# Editing a nanobody against an IS200/IS605 family transposase

The starting design was a 118-residue nanobody (VHH) that met its target, an IS200/IS605 family transposase, with all three CDRs and part of its framework.

Target sequence: MSYSSSAVYEINYHIVWCTKYRKQVMNDDLKEFLDDQIRTIADSKEWEILELEVMPEHIHLFISAPPFIAPTDIVKIMKGVTAKRVFQKFPELRKKEFWGNHLWSPSYYVGTHGQVSAETIKKYIDSSSNRGRNSSTV

Starting design: QVQLVQSGGGLVQAGGSLRLSCAASVRLDDLITMGWYRQAPGKQRELVADIDVNGITEYADSGKGRFTISRDNAKNTVYLQMNRLKPEDTAVYYCHAMYLGRGVQEAWGQGTQVTVSS

Numbering is sequential along each chain, not by an antibody scheme. The binder's T33, Y37 and D50 gathered around target R22, while its L47 and E58 lay against target Y21. CDR2 also covered target S105 to Y108, and hydrophobic CDR3 side chains rested on the target's strand residues H14, V16, C18, H58 and H60.

All structures and binding effects here are model predictions, and experiments might show something different.

## Trial 1: D50->L, N54->D, E58->Y

Together, the CDR2 edits D50->L, N54->D and E58->Y were predicted to diminish binding sharply. D50 and E58 had formed salt bridges with target R22 and K20 respectively, which neither leucine nor tyrosine can do. The variant could not be placed reliably, so blaming the lost charge pairs is an inference.

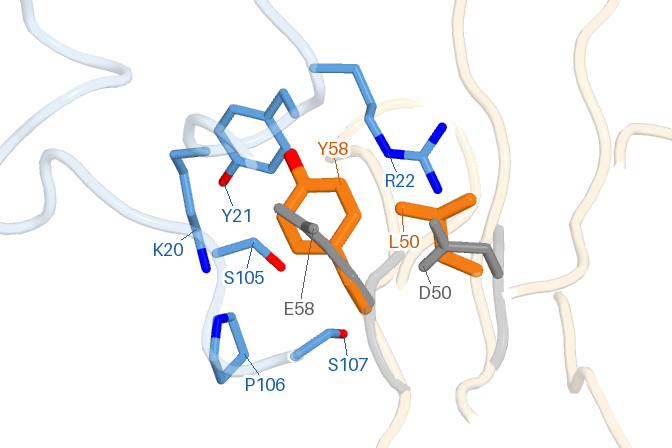
E58->Y and D50->L overlaid on the earlier pose, with old side chains gray, new ones orange and target residues, including K20, Y21 and R22, blue. Here and below, any dashes link polar atoms that lie close in one sampled model; the text goes by what most predictions agree on, which may be fewer bonds.

## Trial 2: T33->N, D50->I, N54->H

Combining T33->N in CDR1 with D50->I and N54->H in CDR2 was predicted to boost binding, and this variant became the incumbent. Positions 33 and 50 gave up their polar bonds to target R22, but I50 and M98 now packed against that arginine and binder E106 paired with its charge. Where N54 had only grazed target Y108, the larger H54 lay against it and hydrogen-bonded to its backbone. No single edit could be credited.

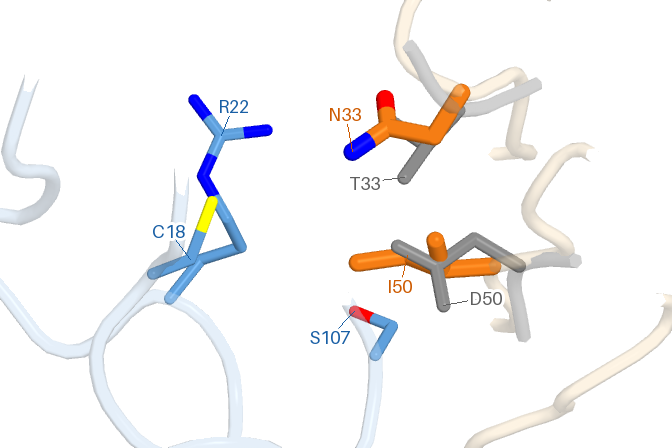
D50->I and T33->N beside target C18, R22 and S107.

## Trial 3: V53->S

V53->S in CDR2 left predicted binding about unchanged and was not kept. Valine had no lasting target contact, and the small, polar serine only brushed target Y109. Elsewhere, binder V104 lost its packing against target V16.

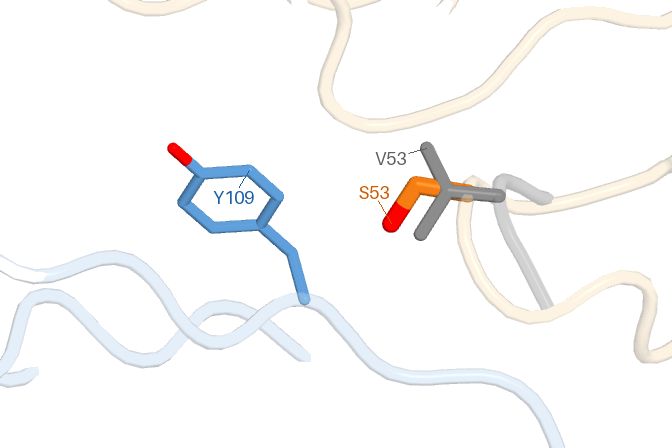
V53->S near target Y109.

## Trial 4: I50->L

I50->L was predicted to boost binding and was carried forward. Leucine only skimmed target R22 and S107, whereas isoleucine had packed against R22. However, the pose shifted, and G101 and R102 in CDR3 gained backbone hydrogen bonds to target Y124. Moving the side-chain branch away from the backbone may have let the whole nanobody settle differently.

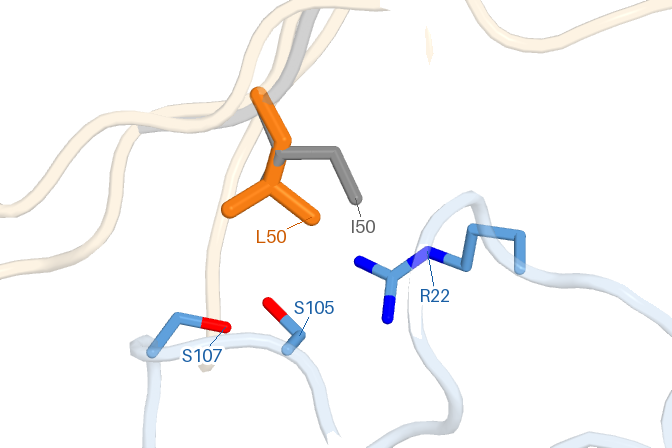
I50->L near target R22, S105 and S107, with the old binder overlaid on the new pose.

## Trial 5: L50->F, E58->R, Y59->V

Predicted binding was greatly diminished by L50->F, E58->R and Y59->V in CDR2. No dependable pose emerged. Arginine put a positive charge where E58 had paired with target K20, suggesting repulsion, and phenylalanine may have crowded target R22. Y59 had made only glancing contact with target Y21.

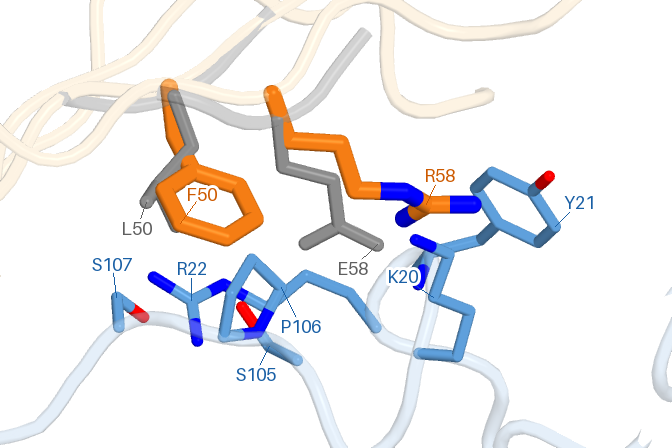
E58->R and L50->F on the earlier pose, near target K20, Y21 and R22.

## Trial 6: D30->S, L50->D, E106->H

With D30->S, L50->D and E106->H, one edit in each CDR, predicted binding held level, and the incumbent stayed. Position 30 remained off the interface. D50 and E58 both gained salt bridges to target R22, while binder Y37 lost its hydrogen bond to it. H106 removed a negative charge close to target E57. These changes may have offset one another.

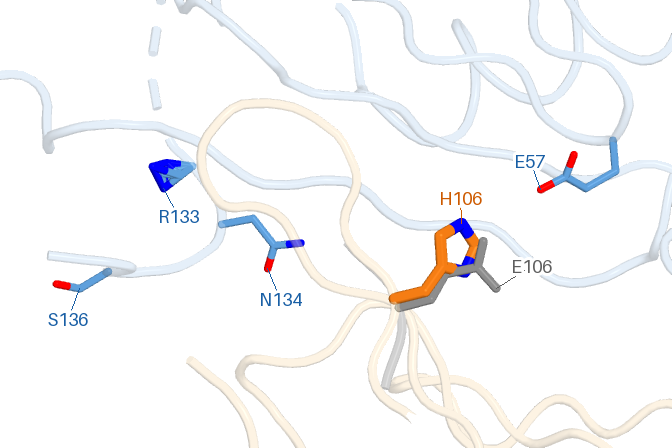
E106->H with target E57, R133, N134 and S136.

## Trial 7: I32->L, E58->Q, G101->S

The edits I32->L, E58->Q and G101->S were predicted to diminish binding severely. In the incumbent, CDR1's I32 rested on target V16 and Y109, and G101 bonded through its backbone to target Y124. Glutamine keeps roughly the shape of E58 but lacks the charge that paired with target K20. Without a trustworthy pose, any of these changes could have been responsible.

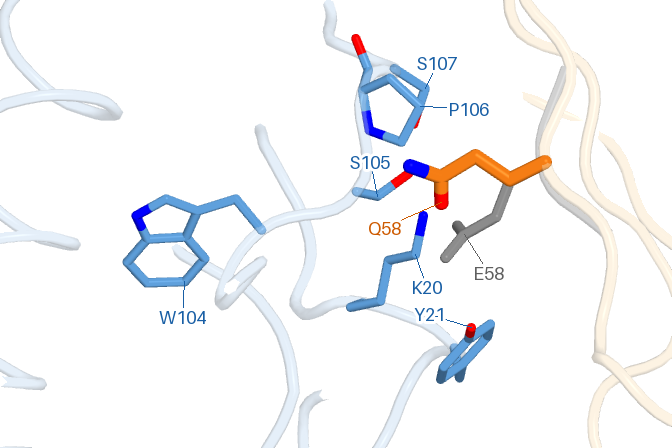
E58->Q on the earlier pose, near target K20, Y21 and S105.

## Trial 8: E106->H

On its own, E106->H in CDR3 was predicted to diminish binding. It removed the like-charge pairing with target E57, and binder L50 gained packing against target R22. But E58 no longer packed against target S105 and P106, and G101 lost its bond to target Y124, losses that perhaps outweighed the relief. The other edits in trial 6 had apparently compensated for this one.

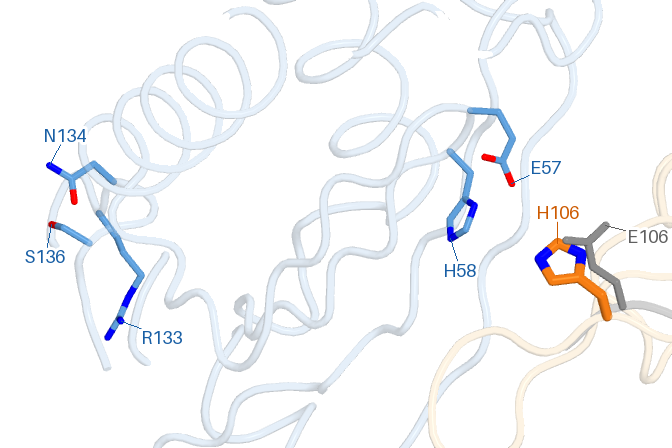
E106->H with target E57, H58 and R133.

## Trial 9: D52->G, L100->T, G103->S

D52->G in CDR2, with L100->T and G103->S in CDR3, strongly diminished predicted binding. The variant's placement was uncertain. Glycine removed the side chain that had lain against target S107, probably along with the bond to the target's Y108 backbone. Threonine offers less hydrophobic surface than leucine for target H14 and Y109, and serine may have strained the loop where G103 bonded to target Y124 and S128.

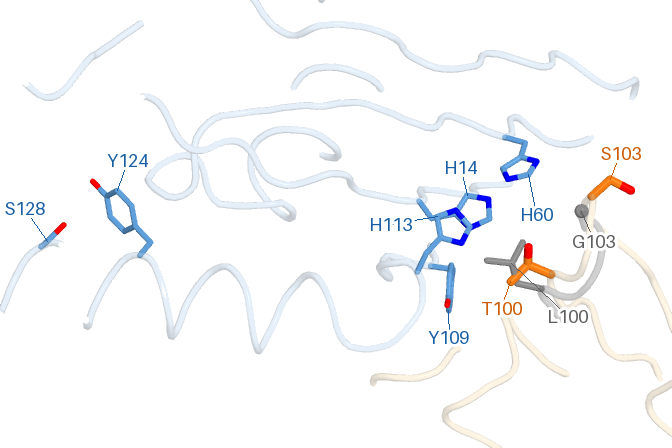
L100->T and G103->S with target H14, Y109, Y124 and S128.

## Trial 10: V53->S

Tried again, now alongside L50, V53->S was predicted to diminish binding greatly. Neither residue made a persistent target contact, so the contacts do not explain the result. The same edit had been neutral alongside I50, a sign that an edit's effect can depend on its background.

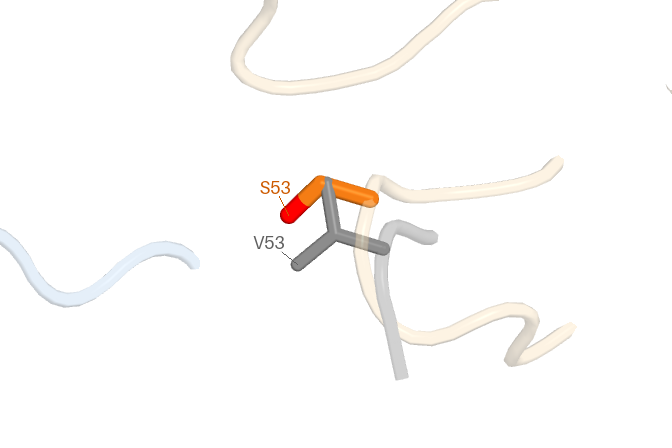
V53->S, with no target residue close enough to draw.

## Trial 11: D52->E, I56->K, G103->S

Modelled binding diminished steeply under D52->E, I56->K and G103->S, and no reliable pose was found. The longer glutamate may have overshot the target's Y108 backbone. Lysine brought charge where CDR2's I56 had nestled against target P106, S107 and Y108, and position 103 again lost the flexibility of glycine.

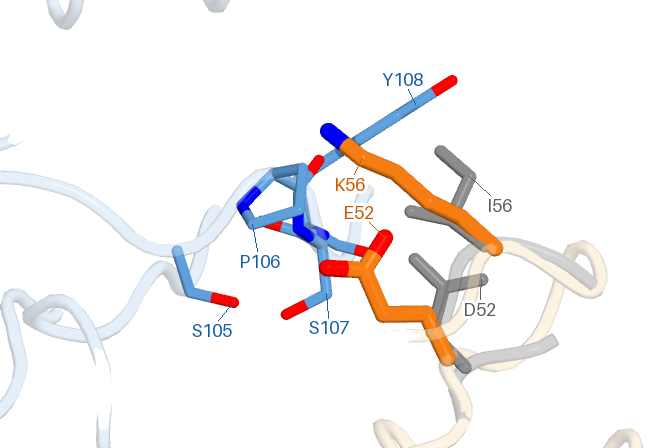
D52->E and I56->K on the earlier pose, beside target S105 to Y108.

## Trial 12: N33->S, I56->G, V104->P

N33->S, I56->G and V104->P were together predicted to diminish binding heavily. N33 had made only faint contact, but I56 had supplied packing, as had V104 against target V16, H58 and H60. The new contacts could not be established. Glycine probably left a gap, while proline may have bent CDR3.

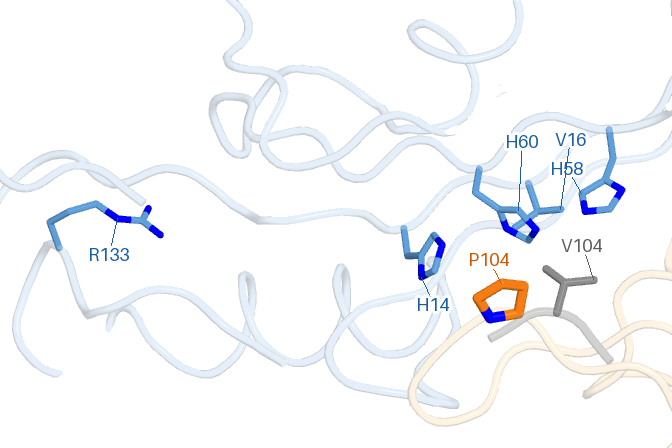
V104->P with target H14, V16, H58 and H60.

## Trial 13: L50->I, G101->Y, G103->F

The set L50->I, G101->Y and G103->F diminished predicted binding. With aromatic rings replacing the CDR3 glycines, both positions and the intervening R102 lost their backbone bonds to target Y124, and F103 lay against target E53 instead. I50 made no stable contact. Because it reversed the edit from trial 4, the rings could not be assigned the whole loss.

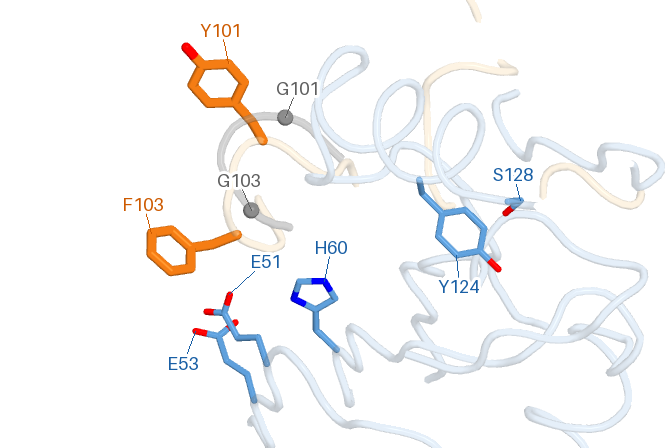
G103->F and G101->Y with target E53, Y124 and S128.

## Trial 14: L100->F

L100->F made little difference to predicted binding, so the incumbent stood. The ring kept contact with target H14 and traded target Y109 for H60, while binder G101 and R102 lost their backbone bonds to target Y124. This site seemed to accept either hydrophobic side chain.

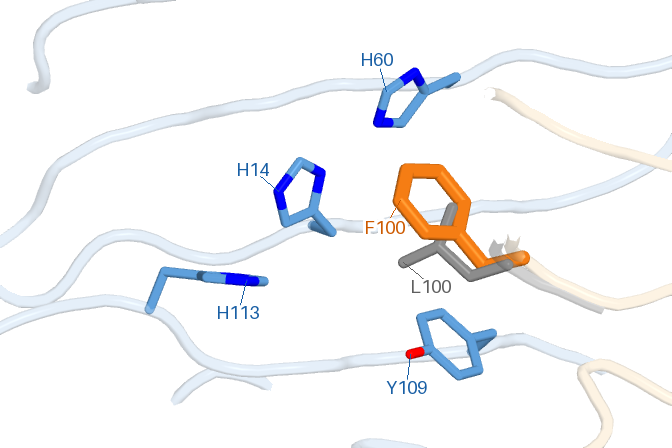
L100->F among target H14, H60, Y109 and H113.

## Trial 15: D52->T, Y59->F, R102->S

Binding was predicted to diminish sharply with D52->T, Y59->F and R102->S. The variant had no well-defined pose. Threonine may have failed to reproduce the bond from D52 to the target's Y108 backbone. Y59 had been peripheral, whereas R102 had lain against target Y124 and bonded through its backbone to Y124 and S128.

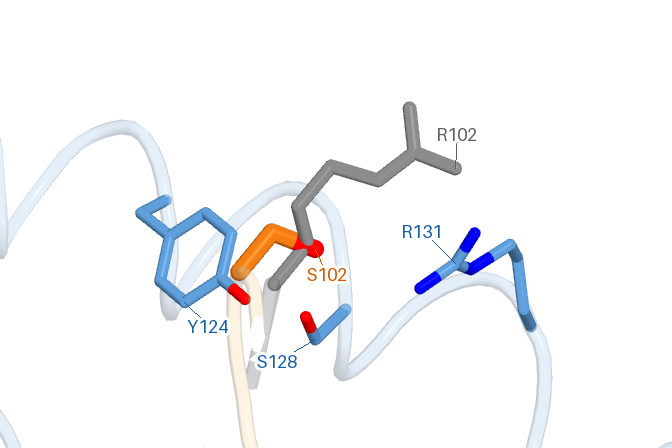
R102->S on the earlier pose, near target Y124, S128 and R131.

## Trial 16: R102->G

R102->G in CDR3 left predicted binding essentially where it was and was not adopted. Glycine kept none of the arginine's contacts with target Y124 and S128, and binder G101 lost its bond to Y124. These contacts therefore looked dispensable, which cautions against crediting them alone for trial 4.

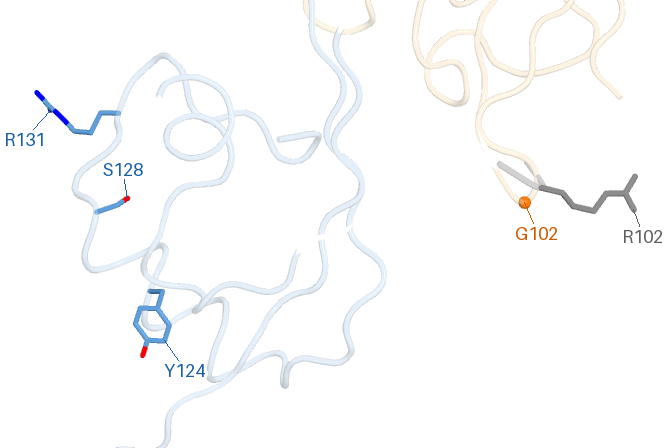
R102->G near target Y124, S128 and R131.

## The final design

The best design came from trial 4 and carried T33->N, D50->L and N54->H. Together these were predicted to boost binding greatly over the start, although confidence in the modelled interface was moderate.

Final design: QVQLVQSGGGLVQAGGSLRLSCAASVRLDDLINMGWYRQAPGKQRELVALIDVHGITEYADSGKGRFTISRDNAKNTVYLQMNRLKPEDTAVYYCHAMYLGRGVQEAWGQGTQVTVSS

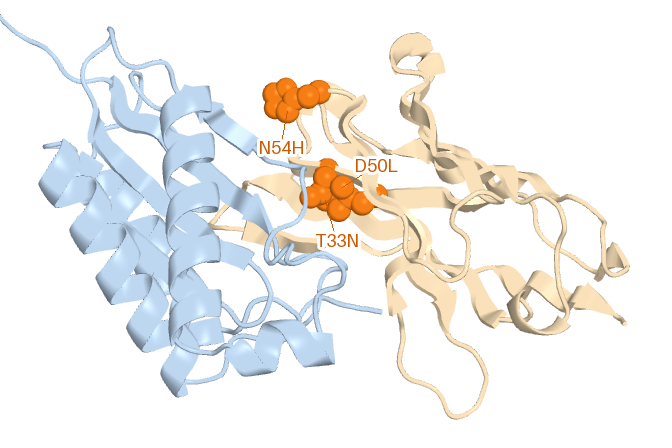
The final complex, with the target pale blue, the binder pale orange and side chains that differ from the start as orange spheres.

## What this target wants from a binder

The predictions favored a CDR2 with acidic E58 facing target K20, D52 reaching the target's Y108 backbone, and hydrophobic I56 over target P106 to Y108. Every variant that replaced one of these fared far worse, though each also carried other edits. Beside target R22, leucine was preferred to isoleucine at binder position 50, and a salt bridge from that position was optional. H54 added contact with target Y108, but was never tested alone.

On the target's strands, the favored design kept hydrophobic I32, M98, L100 and V104, with phenylalanine tolerated at 100. It also kept glycines at 101 and 103 beside the helix bearing target Y124, while the R102 side chain was expendable.

The predictions argued against combinations that put positive charge at binder positions 56 or 58, proline at 104, or larger residues in place of those glycines. They also disfavored E106->H alone and V53->S alongside L50, so neither relieving an apparent repulsion nor editing a residue outside the contacts was automatically safe.